An asparagine closes the chain of the target, a bacterial Smr domain-containing protein, and offers a side-chain amide that can both give and accept hydrogen bonds. The site it borders combines hydrophobic loop residues with a helix rich in acidic side chains.

Target sequence: MDEHSLEEPVVVPIEDTLDLHTFRPEEVKELLDDYLEAALVKEFHEVLIIHGKGSGTLRKRVHSILHKHPLVSNIRQAGALQGGWGATIVVLKRN

The binder is a nanobody of 121 residues, with binding loops CDR1, CDR2 and CDR3.

Starting sequence: EVQLLESGGGLVQPGGSLRLSCAASGFTFSFFMMSWVRQAPGKGPEWVSGIRWFSGTTYYADSVKGRFTISRDNSKNTLYLQMNSLRAEDTAVYYCARSYRYGGRFTIDYRGQGTLVTVSS

Modelled complex:
């Protein structure tokens, strides 16, 4: 029995990193809601959100959503090896 | 462990109504999107409706829009499906499910035993 058949739709695995840097700020609310729920189902404790450095507009939008998000316990700036100022670490609420 | 227990199924005439309930335990109910999925005899499962707790957003399959209403009572850890204007094609086993949405698709990670709804004259 082969669960990796090429005839089936490829489901992108949910990872502990979500890259938003190519999305417009108005697009990210639903993406974050969906991703954070999926991350909680997959029992991730922390996830990395990549928003990039650009003008800072996307970063501000992402931080605004995360600070108010009911599934988020805490956020902090990523360390240099995780993307630094272009990424944010999100700590999810425990079950 | 995650437990989901559906109730409220039965026999109803076309045009009638039923209200399904699902008691949830073993997880923090208010952190998860919940869904109803149904499986008609001889067919594959069909996603019916979903509800996100923290935003209150509801989702419906086109086949049930306007006739079915999903809701939840967080104080009772209970999910509901109000089914109105029932048709013969709504006959199925209905499952309560814990779910998430990714890439615009609904994925189920736990479901209950189901409750049978039969719509027949």
């Amino acid at each position: 029995m082969d669960e990796h058949s090429l005839e089936e739709p490829v489901v992108v695995p949910i990872e502990d990193t979500l890259d938003l840097h190519t999305f417009r700020p108005e697009e990210v609310k639903e993406l974050l809601d969906d991703y954070l729920e999926a991350a909680l189902v997959k029992e991730f404790h922390e996830v990395l959100i990549i928003h990039g450095k650009g003008s800072g507009t996307l970063r501000k939008r992402v931080h605004s959503i995360l600070h108010k998000h009911p599934l988020v316990s805490n956020i902090r700036q990523a360390g240099a090896l995780q993307g630094g100022w272009g990424a944010t670490i999100v700590v999810l609420k425990r079950n | 462990e995650v437990q989901l227990l559906e109730s409220g199924g039965g026999l109803v005439q076309p045009g009638g109504s039923l209200r399904l309930s699902c008691a949830a335990s073993g997880f923090t109910f208010s952190f998860f999107m919940m869904s109803w999925v149904r499986q008609a005899p001889g067919k594959g499962p069909e996603w019916v409706s979903g509800i996100r707790w923290f935003s209150g957003t509801t989702y419906y399959a086109d086949s049930v829009k306007g006739r079915f209403t999903i809701s939840r009572d967080n104080s009772k850890n209970t999910l509901y499906l109000q089914m109105n204007s029932l048709r013969a094609e709504d006959t199925a086993v209905y499952y309560c499910a814990r779910s998430y949405r990714y890439g615009g698709r609904f994925t189920i990670d736990y479901r209950g035993q189901g409750t049978l709804v039969t719509v027949s004259s």

All structures and binding effects here are computed rather than measured. Residues are numbered sequentially along each chain, not by an antibody scheme. Mutations are always in the binder, and each variant is compared with the parent, the best design so far.

## Four mutations across the loops

Is Phe27Leu with Met33Leu, Arg52Lys and Tyr102Val an upgrade? No, it is a predicted downgrade. Neither the starting design nor this variant can be placed reliably on the target, so contacts offer no explanation.

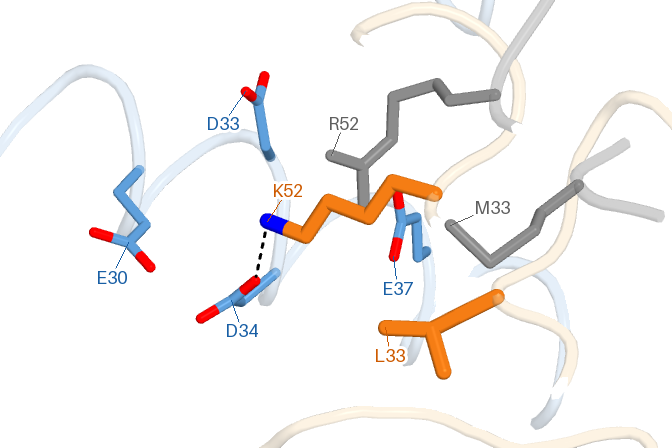
Arg52Lys and Met33Leu, with old side chains in gray, new ones in orange, and target Glu30, Asp33, Asp34 and Glu37 in blue. The close-ups each come from a single predicted structure, whose polar contacts are dashed; only those that persist from model to model count as bonds in the text.

## Histidine at 52

Is the interaction likely to be reinforced by Arg52His in CDR2? No, it is predicted to be undermined. Histidine is shorter than arginine and usually uncharged, which may matter near an acidic site, but there is still no dependable model of the complex.

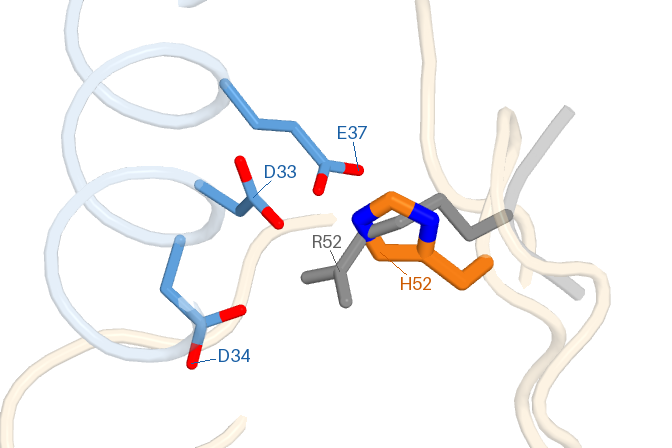
Arg52His with target Asp33, Asp34 and Glu37.

## Glycine at 53

Does Trp53Gly in CDR2 improve binding? Yes, the predicted improvement is large, and this variant becomes the parent. The binder now takes a defined position, although Gly53 makes no consistent contact with the target. The bulky tryptophan may obstruct docking, or glycine may allow a loop shape that suits its neighbors.

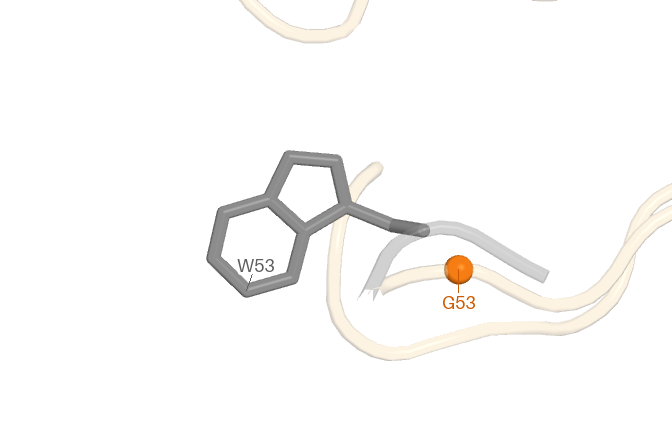
Trp53Gly, with no target residue near enough to be drawn.

## Positions 31, 33, 52 and 101

Is Phe31Met with Met33Asn, Arg52Gln and Arg101His an upgrade? No, it is a severe predicted downgrade, with no reliable placement. In the parent, Phe31 in CDR1 rests against target Leu40, Leu71, Lys93 and Asn95, while Met33 only grazes target Glu37. Binder Arg52 forms salt bridges with target Asp34 and Glu37, as does Arg101 in CDR3 with target Glu30 and Asp34. Losing both positive charges is a plausible cause, though no mutation is isolated.

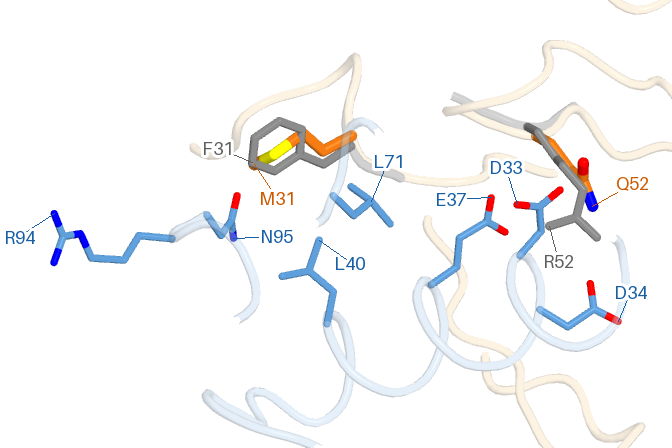
Phe31Met and Arg52Gln, overlaid on the parent's pose, with target Asp34, Glu37, Leu40 and Leu71.

## Positions 28, 31, 100 and 102

Are Thr28Asp, Phe31Leu, Tyr100Phe and Tyr102Phe likely to reinforce the interaction? No, they are expected to undermine it. In CDR1, Asp28 loses threonine's hydrogen bonds to target Asn95, and Leu31 no longer reaches target Lys93 or Asn95. Both new CDR3 phenylalanines still lie against target Ile14. The visible losses point toward CDR1, but any of the four mutations could contribute.

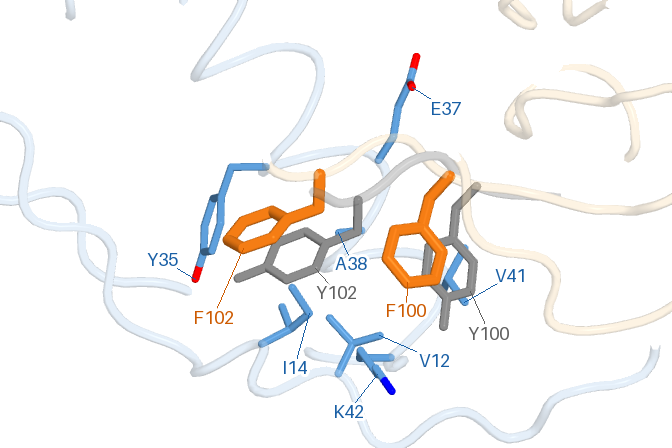
Tyr100Phe and Tyr102Phe with target Val12, Ile14, Ala38 and Val41.

## Glutamine at 105

Does Arg105Gln represent an improvement? No, predicted binding is neither better nor worse. This CDR3 arginine only brushes target Glu3 and glutamine finds no steady partner, so little seems to be at stake.

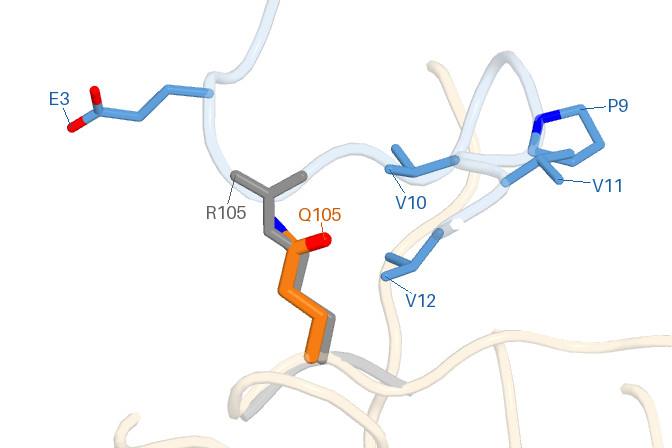
Arg105Gln with target Glu3 and Pro9 through Val12.

## Positions 27, 28, 101 and 107

Is Phe27Asn with Thr28Gln, Arg101Ala and Thr107Val an upgrade? No, it is a large computed downgrade, and the binder's position becomes uncertain. The parent's Phe27 and Thr107 have little contact to lose, whereas Thr28 hydrogen-bonds to target Asn95 and Arg101 pairs with target Glu30 and Asp34. Alanine cannot form salt bridges, so suspicion again falls on the loss of Arg101, without proof.

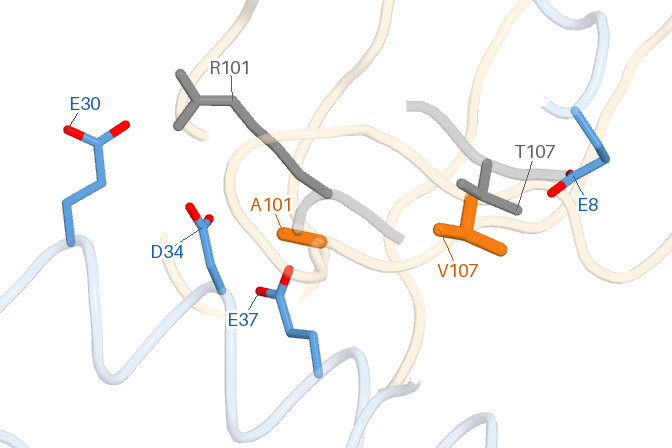
Arg101Ala and Thr107Val, overlaid on the parent's pose, with target Glu8, Glu30, Asp34 and Glu37.

## Histidine at 105

Is Arg105His likely to reinforce the interaction? No, the prediction leaves it about as it is. One glancing contact, with target Glu3, is exchanged for another, with target Ser5.

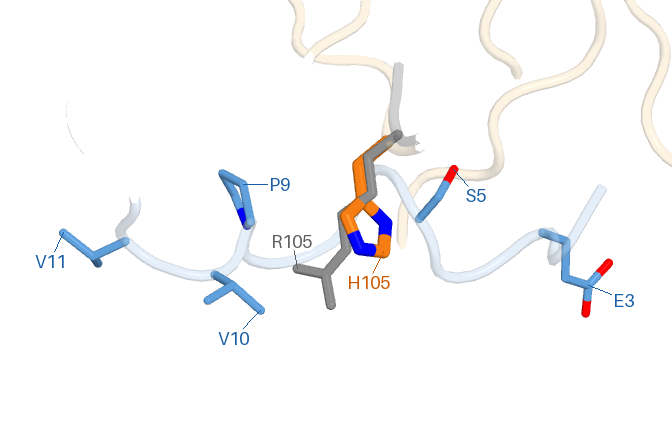
Arg105His with target Glu3, Ser5 and Pro9 through Val11.

## Tryptophan at 103

Does Gly103Trp in CDR3 represent an improvement? Yes, predicted binding improves, and the mutation is carried forward. Where glycine has no consistent contact, tryptophan settles against target Leu18, Phe23 and Leu31. Covering this hydrophobic patch with a broad ring probably explains the gain. Nearby, binder Arg101 adds packing against target Glu30, and binder Tyr102 gains a hydrogen bond to the backbone of target Glu15.

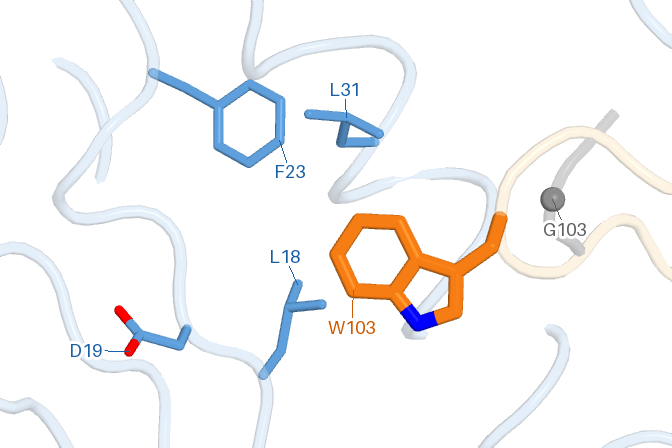
Gly103Trp with target Leu18, Asp19, Phe23 and Leu31.

## Asparagine at 28

Is Thr28Asn an upgrade? No, it is more of a predicted sidegrade, and threonine stays. The backbone at 28 still hydrogen-bonds to target Asn95. The side-chain bond disappears, as does packing between binder Arg52 and target Glu37, apparently at little cost.

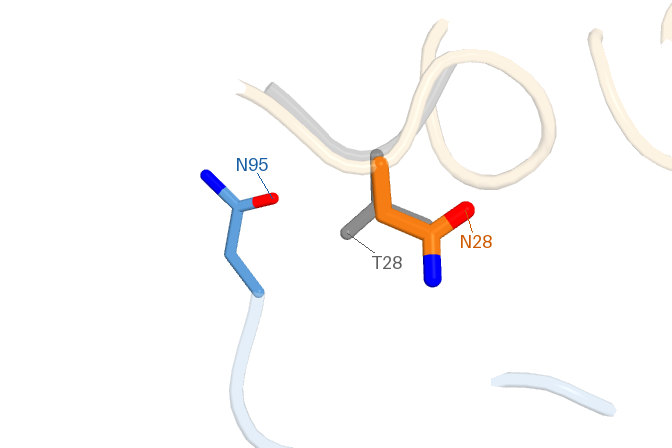
Thr28Asn with target Asn95.

## Leucine at 54

Is the interaction likely to be reinforced by Phe54Leu in CDR2? No, it is predicted to weaken. Both side chains meet target Pro70 and Leu71, but branched leucine may fit there less well than a flat ring. Binder Arg52 also loses its packing against target Glu37.

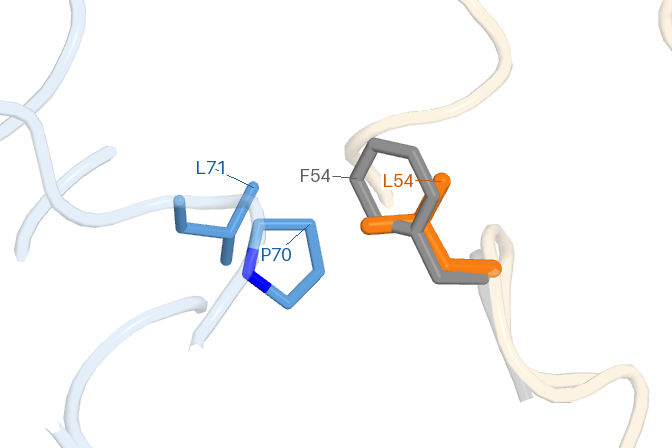
Phe54Leu with target Pro70 and Leu71.

## Positions 28, 102, 104 and 108

Do Thr28Ala, Tyr102Asn, Gly104Asn and Ile108Val improve binding? No, they bring a large predicted regression. Binder Tyr102 lies against target Val12, Ile14 and Tyr35. Asparagine keeps only the Ile14 packing and hydrogen-bonds to the target backbone at Val12 instead of Glu15. Binder Arg52 and Arg101 lose some packing too.

Ala28 retains its backbone bond to target Asn95, and binder positions 104 and 108 remain marginal. Reduced hydrophobic coverage at 102 is therefore a reasonable, untested explanation.

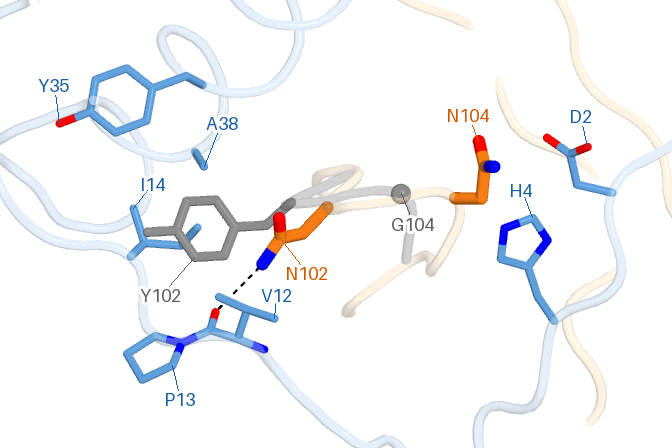
Tyr102Asn and Gly104Asn with target Asp2, His4, Val12, Ile14 and Tyr35.

## Histidine at 54

Is Phe54His an upgrade? No, it is a computed sidegrade, and phenylalanine stays. Histidine keeps the contacts with target Pro70 and Leu71. Since leucine does so too yet fares worse, ring shape appears to matter more here than hydrophobicity.

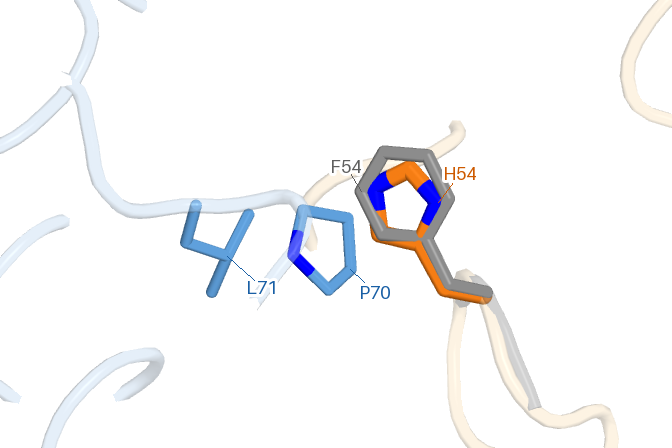
Phe54His with target Pro70 and Leu71.

## Methionine at 100

Is Tyr100Met likely to reinforce the interaction? No, it is expected to undermine it. Methionine still meets target Ile14, Ala38 and Val41, but binder Arg101 loses packing against target Glu30, and binder Tyr102 loses its bond to target Glu15. The rigid ring may help hold these CDR3 neighbors in place.

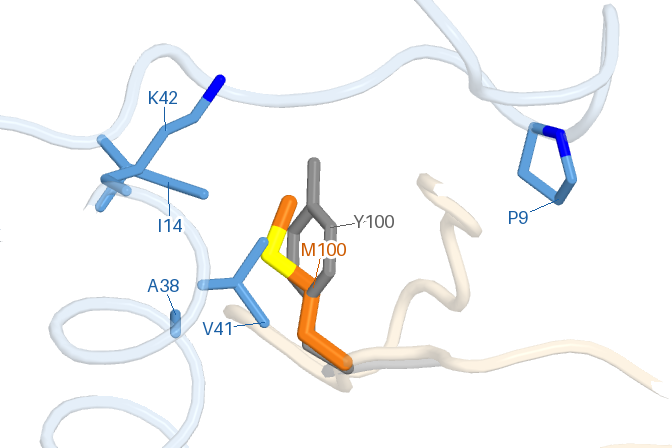
Tyr100Met with target Ile14, Ala38, Val41 and Lys42.

## Positions 27, 102, 105 and 108

Does Phe27Leu with Tyr102Met, Arg105Gln and Ile108Val represent an improvement? Yes, predicted binding improves, and all four mutations enter the parent. The binder shifts on the target. Met102 gives up target Val12 and Glu15, keeps Ile14 and Tyr35, and adds Asp34. Binder Gln105 now rests against target Val12, whose backbone gains a hydrogen bond from binder Tyr100, while Arg101 loses packing against target Glu30.

Binder Leu27 and Val108 make little or no contact. Arg105Gln alone is neutral in an earlier parent, so the gain may depend on the combination and the adjusted fit.

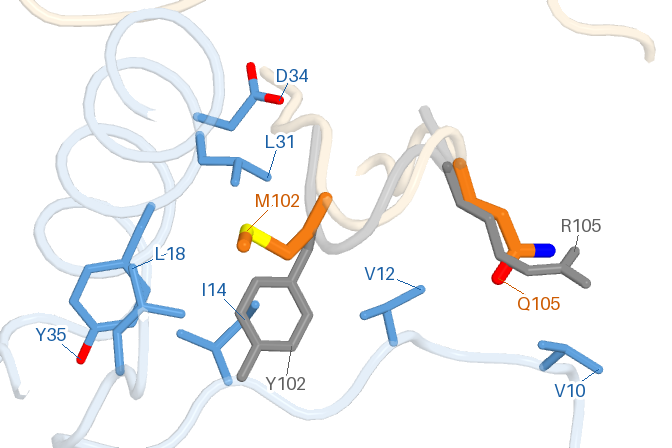
Tyr102Met and Arg105Gln with target Val12, Ile14, Asp34 and Tyr35.

## Tryptophan at 32

Is Phe32Trp in CDR1 an upgrade? No, it is a predicted downgrade. Tryptophan keeps phenylalanine's contacts with target Leu40 and Val41 but loses Asn95, and the bond from binder Tyr100 to target Val12 disappears. The larger ring may push the interface out of alignment.

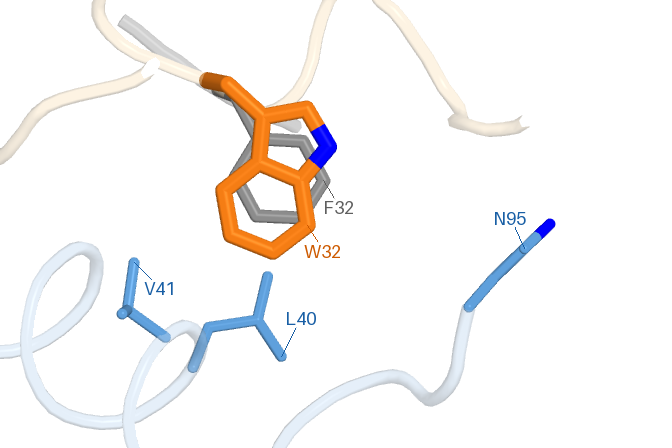
Phe32Trp with target Leu40, Val41 and Asn95.

## Lysine at 98

Is the interaction likely to be reinforced by Arg98Lys? No, it is predicted to stay much the same, and the parent stands. This CDR3 arginine only skims target Val41 and Asn95, and lysine preserves both the charge and the light contact with Val41.

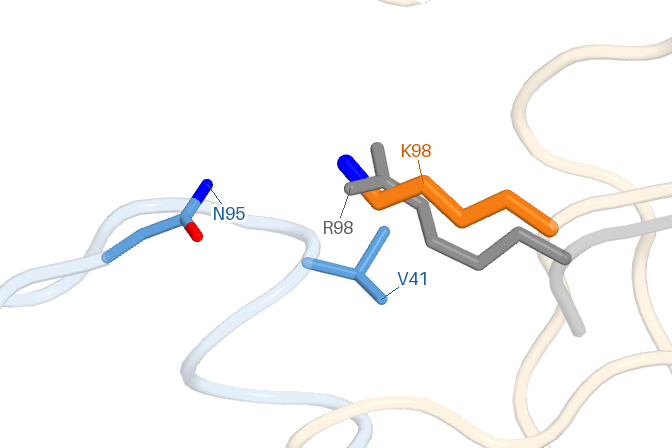
Arg98Lys with target Val41 and Asn95.

## What the target wants

The best design carries Phe27Leu, Trp53Gly, Tyr102Met, Gly103Trp, Arg105Gln and Ile108Val. Its interface is modelled with confidence, and its predicted binding is far better than that of the starting design.

Final sequence: EVQLLESGGGLVQPGGSLRLSCAASGLTFSFFMMSWVRQAPGKGPEWVSGIRGFSGTTYYADSVKGRFTISRDNSKNTLYLQMNSLRAEDTAVYYCARSYRMWGQFTVDYRGQGTLVTVSS

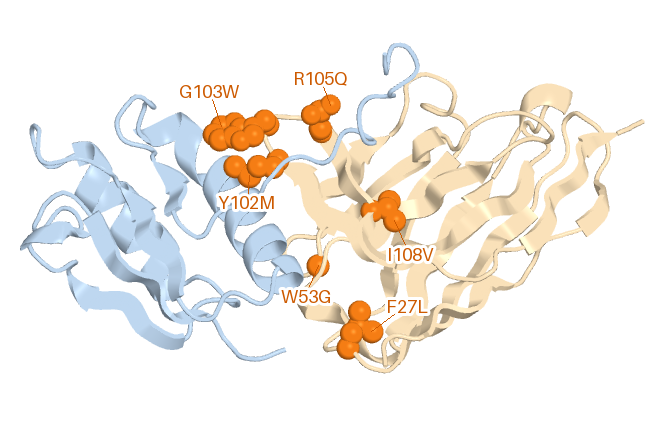
The final complex, with the target in pale blue, the binder in pale orange, and side chains that differ from the start as orange spheres.

The predictions favor a binder that meets the target's Glu30, Asp34 and Glu37 with arginines at 52 and 101, supported by a hydrogen bond from binder Tyr59 to target Glu30. In CDR3 they favor tryptophan at 103 for target Leu18, Phe23 and Leu31, tyrosine at 100 for target Ile14, Ala38 and Val41, and a sizeable, largely nonpolar side chain such as methionine at 102.

In CDR1, the favored design sets Phe31 and Phe32 around target Leu40 and bonds the backbone at 28 to the target's terminal Asn95. In CDR2, the predictions prefer glycine at 53 and a flat ring at 54 for target Pro70 and Leu71.

They disfavor tryptophan at binder positions 32 and 53, leucine at 54, methionine at 100 and histidine at 52. Less certainly, because the evidence comes from combined mutations, they also warn against replacing Phe31, removing the charge at 101 or putting a small polar residue at 102.